The target is a YCII-related domain-containing protein.

Target sequence: MKYLLTINMHQGLWDGLSEEEHNSVYAAHERFLAATTESGEFICTKAFDSPAASHTVRIREDATEVATGLASDSETFLCGYYLVECASIDRAIELAALVPEARHTAVEVRPIIHEQGKE

Starting antibody Fv, numbered sequentially along each chain: VH: EVQLLESGGGLVQPGGSLRLSCAASGFYRSFLFMAWVRQAPGKGLEWVSRIYVTADLTHYADSVKGRFTISRDNSKNTLYLQMNSLRAEDTAVYYCAGLDRKLQKIPGMAIMDLFSHWGQGTLVTVSS VL: DIQMTQSPSSLSASVGDRVTITCRASQSIYNYLAWYQQKPGKAPKLLIYKASTLHTGVPSRFSGSGSGTEFSLTISGLQPDDFATYYCQQGQNVPPTFGQGTKVEIK

The predicted pose of the binder on its target:
């Protein structure tokens, strides 16, 4: 079964971490990638550009409206994800606990129920 | 500014060993990781290995895996490359390089492997 | 491994010319591309990272563009000091890989 592990961040929290804490977060992501690649559970990962580089599109009264930024005004934002395939949601939760943002903010475990697209 | 200075290059027979050193002057803990990059005579650049400055995490090119070992001594601000079972194709100038973490501004997940600082290089020649 | 292909392998140009070097990746590397300048007998020097960001101290006549698989380095108003070999390098995947280099000769 496939699970999306969403990685969330708060910019103020990230900016307040020490240089050693930043390096620890980077290293923990690389350890996670190496471990899940070896176990065969890793499928892919994506990291997103900052919210300021994003655009939100709406259609109102048949007109296209484009705003800079994200649709949500939440203090936390999705900064990336891991897509994993593993035996159960309990295993997906174990994997999410290894993602360093679980300690600083949160990692969501989202079960995948439909998939379509290019391979 | 951090300056990098390699040493330990020389002439060695196939199957032999050498240990390269890279002394960092200045504040080398500003680096996210350090690396070895080599350049065979008249050829392009080839990454060899990297190590995080504050973590025991290493990566190797397939061509050197099992033969080369990267290490560091943070108390001496020194990077090492132990090269064993040397082959003719290992003949190159070996550069010590580092990534200043300030160039890596993306939160958490993605690391761009790039080299903001380079030493002058040390020549390793493997021949009979 | 991601292969990086540079074009041209060499070029000759006059002082003041505008030159463009291209770099193609075998798969998308987004903007994880760096450009280096290397003069004979010297170590490479970082010019540009994240495809288009000029490294500190690099003259503004250097610029980079592109994303995905196609990238370019442009030197606007070539100077005698720009005689060198230029390398692109992807930083998306381990191992990081370099293009074969482009030698720029000044007439």
């Amino acid at each position: 079964m496939k699970y999306l592990l969403t990685i969330n961040m708060h910019q103020g929290l990230w900016d307040g971490l020490s240089e050693e804490e930043h390096n620890s977060v980077y290293a923990a992501h690389e350890r996670f990638l190496a471990a899940t690649t070896e176990s065969g559970e890793f499928i892919c990962t994506k990291a997103f550009d900052s919210p300021a580089a994003s655009h939100t599109v709406r259609i109102r009264e048949d007109a296209t409206e484009v705003a800079t930024g994200l649709a949500s005004d939440s203090e936390t934002f999705l900064c990336g994800y891991y897509l994993v395939e593993c035996a159960s949601i309990d295993r997906a939760i174990e994997l999410a606990a290894l993602v360093p943002e679980a300690r600083h903010t949160a990692v969501e475990v989202r079960p995948i129920i439909h998939e379509q697209g290019k391979e | 500014e951090v300056q990098l200075l390699e040493s330990g290059g020389g002439l060695v027979q196939p199957g032999g060993s050498l240990r390269l050193s890279c002394a960092a002057s200045g504040f080398y803990r500003s680096f996210l990781f350090m690396a070895w990059v080599r350049q065979a005579p008249g050829k392009g650049l080839e990454w060899v290995s990297r190590i995080y400055v504050t973590a025991d995490l290493t990566h190797y090119a397939d061509s050197v895996k099992g033969r080369f070992t990267i290490s560091r001594d943070n108390s001496k601000n020194t990077l090492y490359l132990q090269m064993n079972s040397l082959r003719a194709e290992d003949t190159a100038v070996y550069y010590c390089a580092g990534l200043d973490r300030k160039l890596q501004k993306i939160p958490g997940m993605a690391i761009m492997d790039l080299f903001s600082h380079w030493g002058q290089g040390t020549l390793v020649t493997v021949s009979s | 491994d991601i292969q990086m292909t540079q074009s041209p392998s060499s070029l000759s140009a006059s002082v003041g010319d505008r030159v463009t070097i291209t770099c193609r990746a075998s798969q998308s590397i987004y903007n994880y591309l760096a450009w280096y300048q290397q003069k004979p007998g010297k170590a490479p020097k970082l010019l540009i990272y994240k495809a288009s960001t000029l490294h500190t101290g690099v003259p503004s006549r250097f610029s980079g563009s592109g994303s995905g698989t196609e990238f370019s380095l442009t030197i606007s108003g070539l100077q005698p000091d720009d005689f060198a070999t230029y390398y692109c390098q992807q930083g998306q995947n381990v191992p990081p890989t370099f293009g074969q280099g482009t030698k720029v000769e000044i007439k």

All structures and outcomes here are computed predictions, with no experimental check.

## Mutant 1

VH Tyr52Phe with Pro107Phe is predicted to bind better than the start and becomes the parent. In CDR-H3, VH Pro107 rests against target Trp14, whereas phenylalanine also reaches Met9, Gln11, Phe77 and Cys79. In CDR-H2, VH residue 52 loses its hydrogen bond to target Glu30. Filling the largely hydrophobic Trp14 patch plausibly helps, though neither mutation is tested alone.

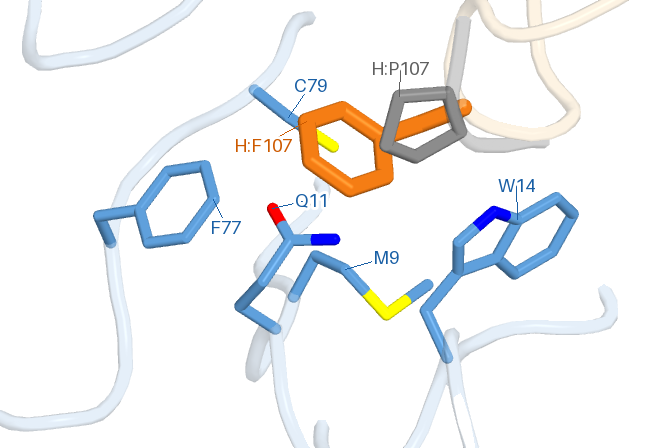
VH Pro107Phe (old side chain gray, new orange) with target Met9, Gln11, Trp14, Phe77 and Cys79 (blue). These views use one predicted model apiece and draw its polar contacts as dashes; the description keeps to bonds found in a majority of the models.

## Mutant 2

With VH Arg50Tyr, Phe52Arg and Ala110Val, predicted binding is far worse. No reliable complex emerges, so the new contacts are unknown. The mutations remove the VH Arg50 salt bridge to target Glu30 and the ring covering target Ala27 and Glu30, which may undo the hold on this helix.

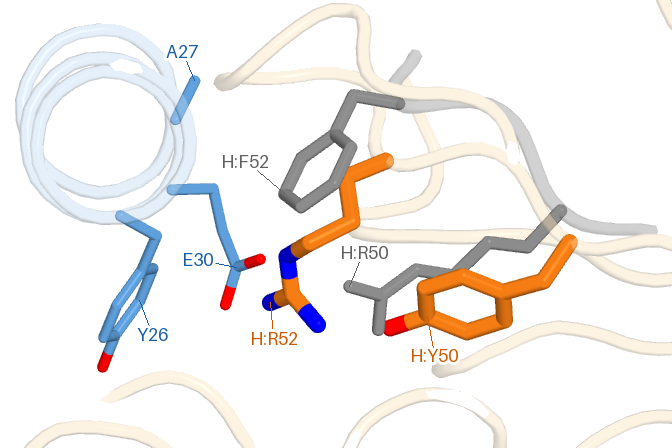
VH Phe52Arg and Arg50Tyr, laid onto the parent's pose, with target Tyr26, Ala27 and Glu30.

## Mutant 3

VH Ser30Thr plus Phe52Asp is predicted to bind far worse, and its placement is uncertain. In the parent, VH Ser30 only grazes target Glu19. Aspartate at VH 52 would replace a packed ring with negative charge beside target Glu30, a likely mismatch.

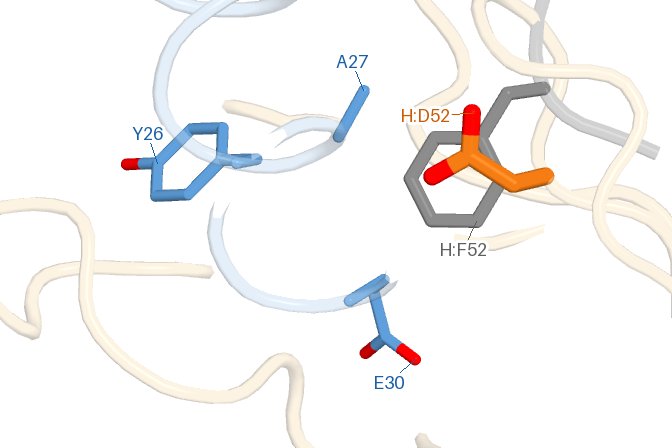
VH Phe52Asp with target Tyr26, Ala27 and Glu30.

## Mutant 4

Combining VH Ile106Pro, Ala110Phe and Ile111Pro gives better predicted binding, and all are carried forward. Where alanine hardly reaches the target, VH Phe110 lies against target His29, Glu30, Leu33, Thr45 and Tyr82, spanning helix and strands. VH Pro111 retains contact with target Tyr26, and the backbone hydrogen bond of VH residue 106 moves from target Tyr26 to Trp14. Added packing and a loop stiffened by proline may both contribute.

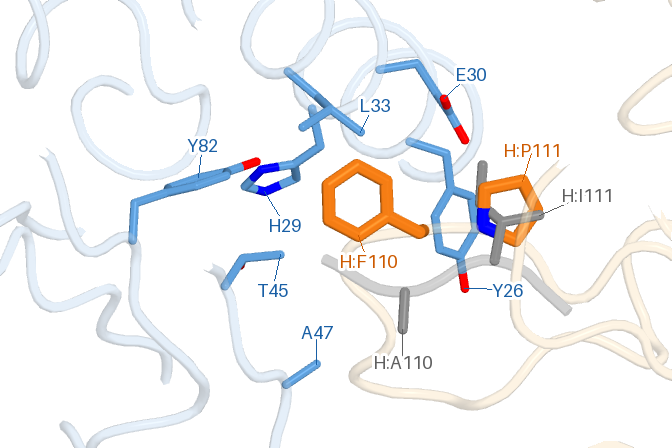
VH Ala110Phe and Ile111Pro with target Tyr26, His29, Glu30, Leu33, Thr45 and Tyr82.

## Mutant 5

The reversions VH Phe52Tyr and Pro106Ile leave predicted binding about the same, and the parent stays. VH Tyr52 and His59 gain hydrogen bonds to target Glu30, while VH residue 106 loses its backbone bond to target Trp14. These effects may cancel, or each may be small.

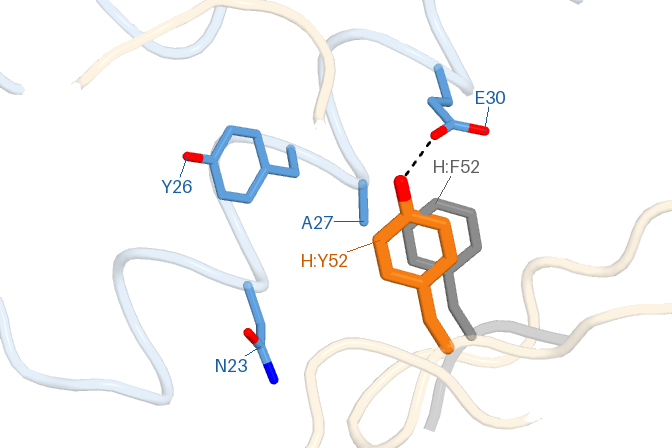
VH Phe52Tyr with target Asn23, Tyr26, Ala27 and Glu30.

## Mutant 6

The mutant carrying VH Arg50Asn, Thr54Ile and Asp56Asn is predicted to bind far worse. It has no dependable pose, leaving only the old contacts as a guide. Neutral asparagine cannot replace the VH Arg50 salt bridge to target Glu30, and isoleucine lacks the hydroxyl of VH Thr54, a hydrogen-bond partner of target Asn23.

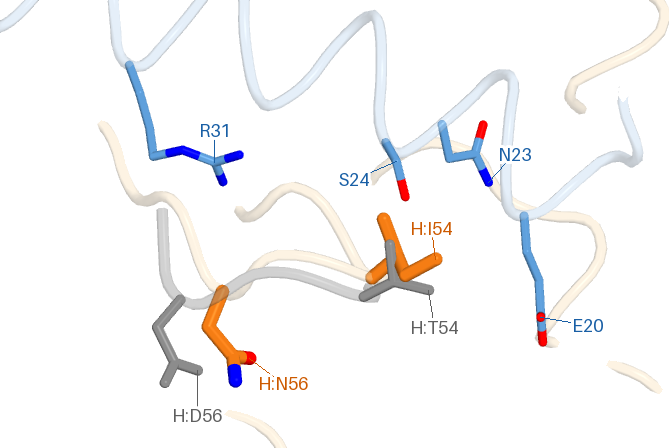
VH Thr54Ile and Asp56Asn with target Glu20, Asn23, Ser24 and Arg31.

## Mutant 7

VH Pro106Leu, Phe110Asn and Pro111Asn make predicted binding much worse. VH Asn110 gives up the ring's packing and merely brushes target Ala47, and VH Leu106 loses the backbone bond to target Trp14. New hydrogen bonds from VH Asn111 to target Glu30 and the Tyr26 backbone apparently cannot compensate.

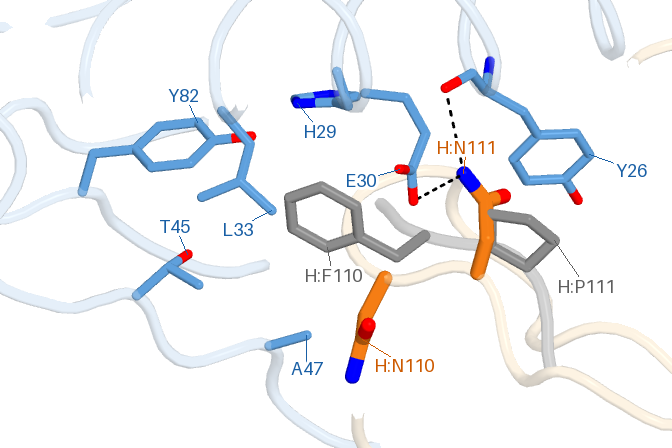
VH Phe110Asn and Pro111Asn with target Tyr26, His29, Glu30, Leu33, Ala47 and Tyr82.

## Mutant 8

With VH Phe107His and Pro111Arg, the Fv is predicted to bind far worse. VH His107 leaves target Trp14 and Phe77 for Met9, Cys79 and a hydrogen bond to the Phe48 backbone. VH Arg111 forms a salt bridge with target Glu30, but neighbouring VH Phe110 comes away from target His29, Glu30 and Thr45. The new polar bonds seem a poor trade for aromatic packing.

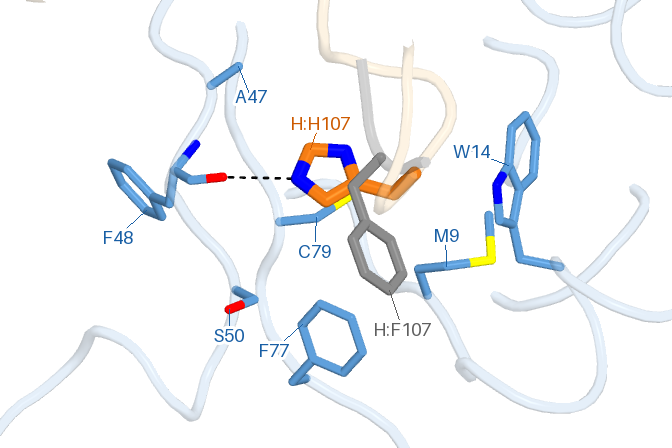
VH Phe107His with target Met9, Trp14, Phe48, Phe77 and Cys79.

## Mutant 9

For VH Leu57Asn with Pro111Gly, the prediction is worse binding. VH Asn57 stays against target Arg31 and bonds to the Ala27 backbone, but stops covering Glu30. VH Gly111 scarcely meets target Tyr26. Less nonpolar contact and a looser loop are plausible causes.

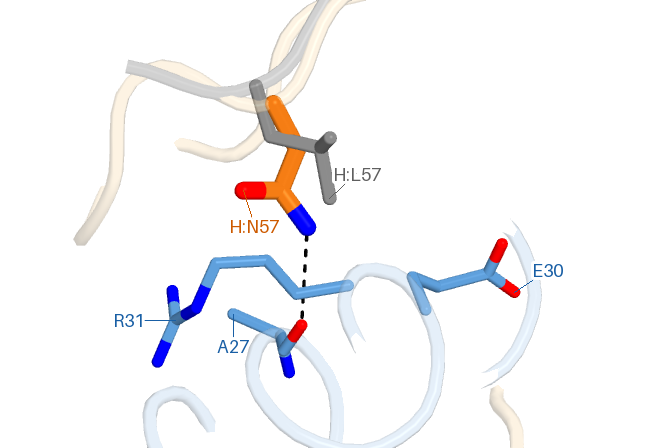
VH Leu57Asn with target Ala27, Glu30 and Arg31.

## Mutant 10

VH Phe52Ser, Thr54Asp and Leu57Ile yield a mutant predicted to bind worse. VH Ile57 keeps leucine's contacts, but VH Ser52 no longer covers target Tyr26, Ala27 and Glu30, and VH Asp54 drops the hydrogen bond to target Asn23. These losses appear to outweigh a new VH Asp56 salt bridge to target Arg31 and VH Phe33 contact with target Glu30.

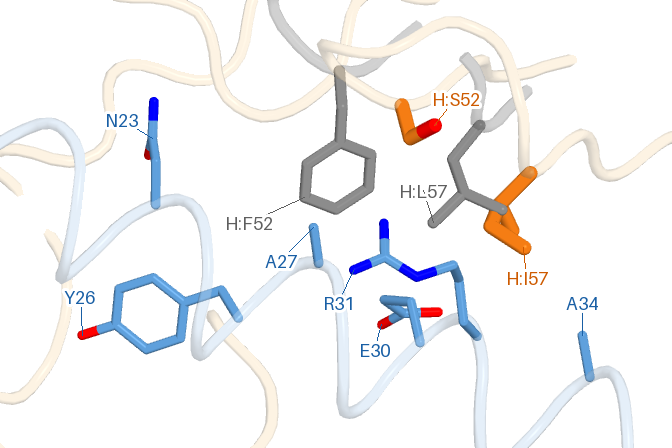
VH Leu57Ile and Phe52Ser with target Tyr26, Ala27, Glu30 and Arg31.

## Mutant 11

VH Phe33Gly plus Val53Thr is predicted to bind far better and becomes the parent. Neither old residue holds a steady target contact. Now VH Thr53 hydrogen-bonds to target Asn23, VH Leu32 trades its packing there for a backbone hydrogen bond, and VH His59 bonds to target Glu30. Threonine offers a hydroxyl on a valine-like shape, suiting the asparagine amide. VH Gly33 remains off the target, but removing the ring may let CDR-H1 and CDR-H2 settle differently. The contributions cannot be separated.

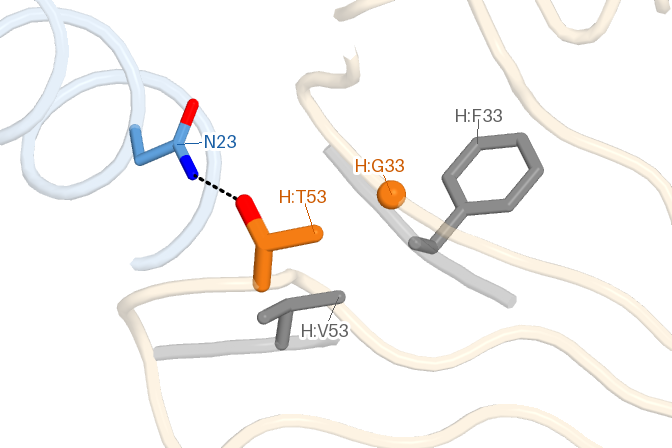
VH Val53Thr and Phe33Gly with target Asn23.

## Mutant 12

After VH Gly108Ala and Leu114Phe, predicted binding is worse. VH residue 108 still only skims target Trp14 and Tyr26, and VH 114 has no lasting contact either way. VH Phe110 loses target Thr45, hinting at a loop shift, but the contacts explain little.

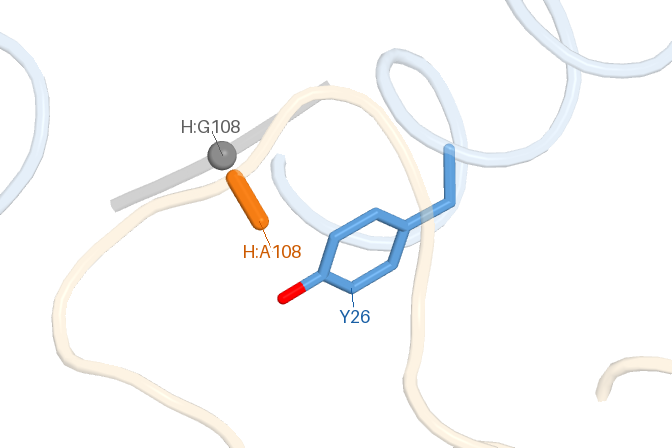
VH Gly108Ala with target Tyr26.

## Mutant 13

The combination of VH Leu57Phe, Arg101Glu and Phe107Leu is predicted to bind worse. VH Glu101 bonds to target His22, but replaces the salt bridge to target Glu19 with probable repulsion and loses the Asn23 bond. VH Leu107 keeps target Trp14 and Phe77, exchanging Ser50 and Cys79 for Met9, while VH Phe57 loses target Ala27. Charge reversal is a likely contributor.

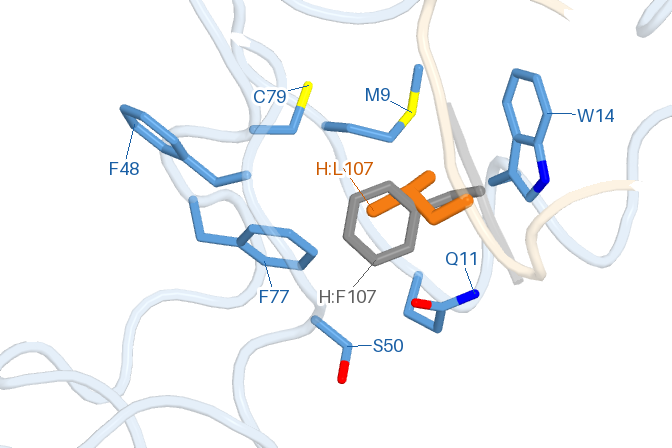
VH Phe107Leu with target Met9, Trp14, Ser50, Phe77 and Cys79.

## Mutant 14

VH Phe107Ser and Phe110Asn together give far worse predicted binding. VH Ser107 makes only glancing contact with target Trp14, and VH Asn110 has no stable partner. VH Leu32 and Thr53 also lose their hydrogen bonds to target Asn23, suggesting that the rings help seat the other loops.

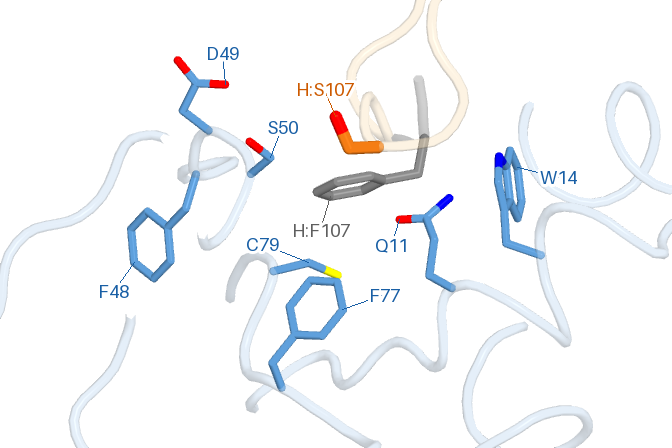
VH Phe107Ser with target Gln11, Trp14, Ser50, Phe77 and Cys79.

## Mutant 15

With VH Tyr28Thr and Met109Leu, the design is predicted to bind far worse. VH residue 28 stays clear of the target. VH Leu109 keeps target Ile7, His29, Ala47 and Tyr82 but misses Gly80, and VH Leu32 and Thr54 lose hydrogen bonds to target Asn23. Unbranched methionine may fit deeper, though these modest changes do not fully explain so large a drop.

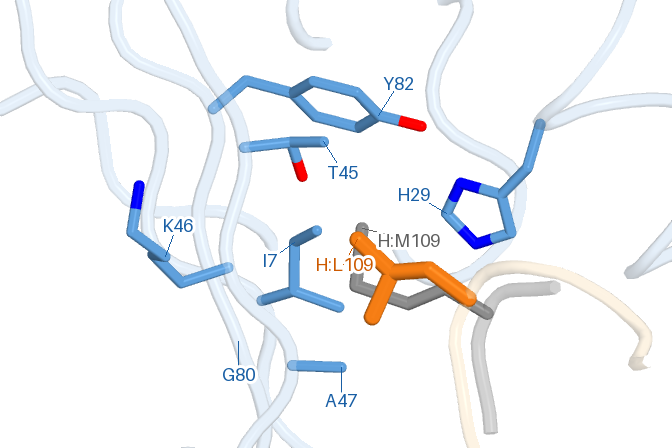
VH Met109Leu with target Ile7, His29, Ala47, Gly80 and Tyr82.

## Mutant 16

VH Leu32Tyr with Pro106Arg is predicted to bind much worse. VH Arg106 gains a salt bridge to target Asp15 but loses the backbone bond to Gln11. VH Tyr32 leans on target Asn23 and Tyr26, while hydrogen bonds from VH 32, 53 and 54 to target Asn23 disappear, as does that from VH His59 to target Glu30. The bulkier ring may disturb this network.

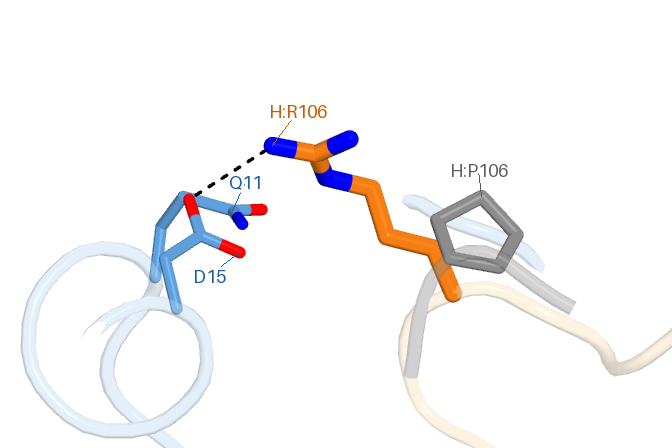
VH Pro106Arg with target Gln11 and Asp15.

## Mutant 17

For VH Arg50Asn and Pro111Val, predicted binding is far worse. VH Asn50 loses the salt bridge to target Glu30, and VH Val111 keeps target Tyr26 but leaves Glu30. Bonds from VH Leu32 and Thr54 to target Asn23 also go. Every replacement of VH Arg50 fares badly, suggesting its charge matters, although each comes with other mutations.

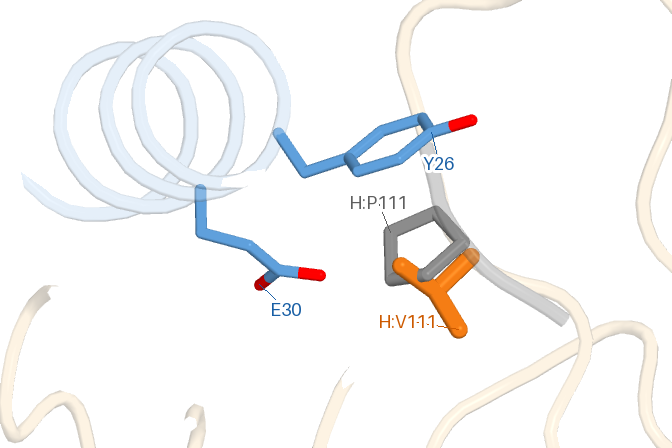
VH Pro111Val with target Tyr26 and Glu30.

## Resulting design

Mutant 11 is the overall best, predicted to bind far better than the start, with a confidently modelled interface. It carries VH Phe33Gly, Tyr52Phe, Val53Thr, Ile106Pro, Pro107Phe, Ala110Phe and Ile111Pro, and VL is unchanged.

Final sequence: VH: EVQLLESGGGLVQPGGSLRLSCAASGFYRSFLGMAWVRQAPGKGLEWVSRIFTTADLTHYADSVKGRFTISRDNSKNTLYLQMNSLRAEDTAVYYCAGLDRKLQKPFGMFPMDLFSHWGQGTLVTVSS VL: DIQMTQSPSSLSASVGDRVTITCRASQSIYNYLAWYQQKPGKAPKLLIYKASTLHTGVPSRFSGSGSGTEFSLTISGLQPDDFATYYCQQGQNVPPTFGQGTKVEIK

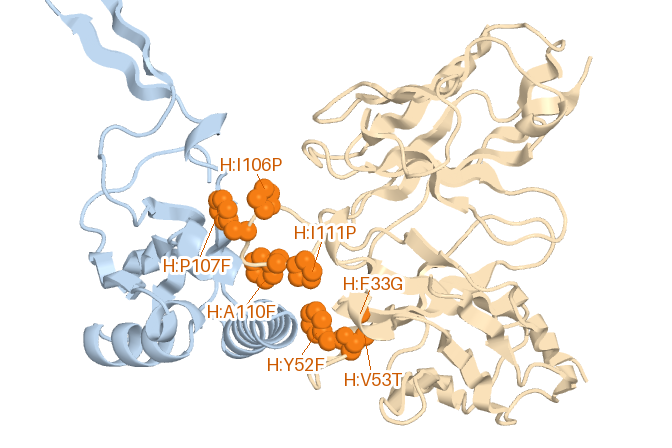
The final complex, with the target pale blue, the binder pale orange and side chains that differ from the start as orange spheres.

## What the predictions favor

VH carries the modelled interface. In CDR-H3, the predictions favor large nonpolar side chains: VH Phe107 against target Trp14 and Phe77, VH Met109 reaching target Ile7 and Gly80, and VH Phe110 between target Leu33 and Tyr82. Proline suits VH 111, while VH 106 appears to accept proline or isoleucine.

Along the target helix, they favor positive charge, with VH Arg50 facing target Glu30 and VH Arg29 and Arg101 facing target Glu19. Phenylalanine or tyrosine at VH 52 and an aliphatic residue at VH 57 cover the surface around target Ala27. Target Asn23 is best served by hydrogen bonds from VH Thr53, Thr54 and the Leu32 backbone, an arrangement seen with glycine at VH 33.

Since mutations always come in groups, single-position preferences remain inferences. The predictions argue against removing VH Arg50, placing acids near target Glu19 or Glu30, crowding target Asn23, and trading the packed rings for small or polar side chains, even when a new hydrogen bond or salt bridge appears.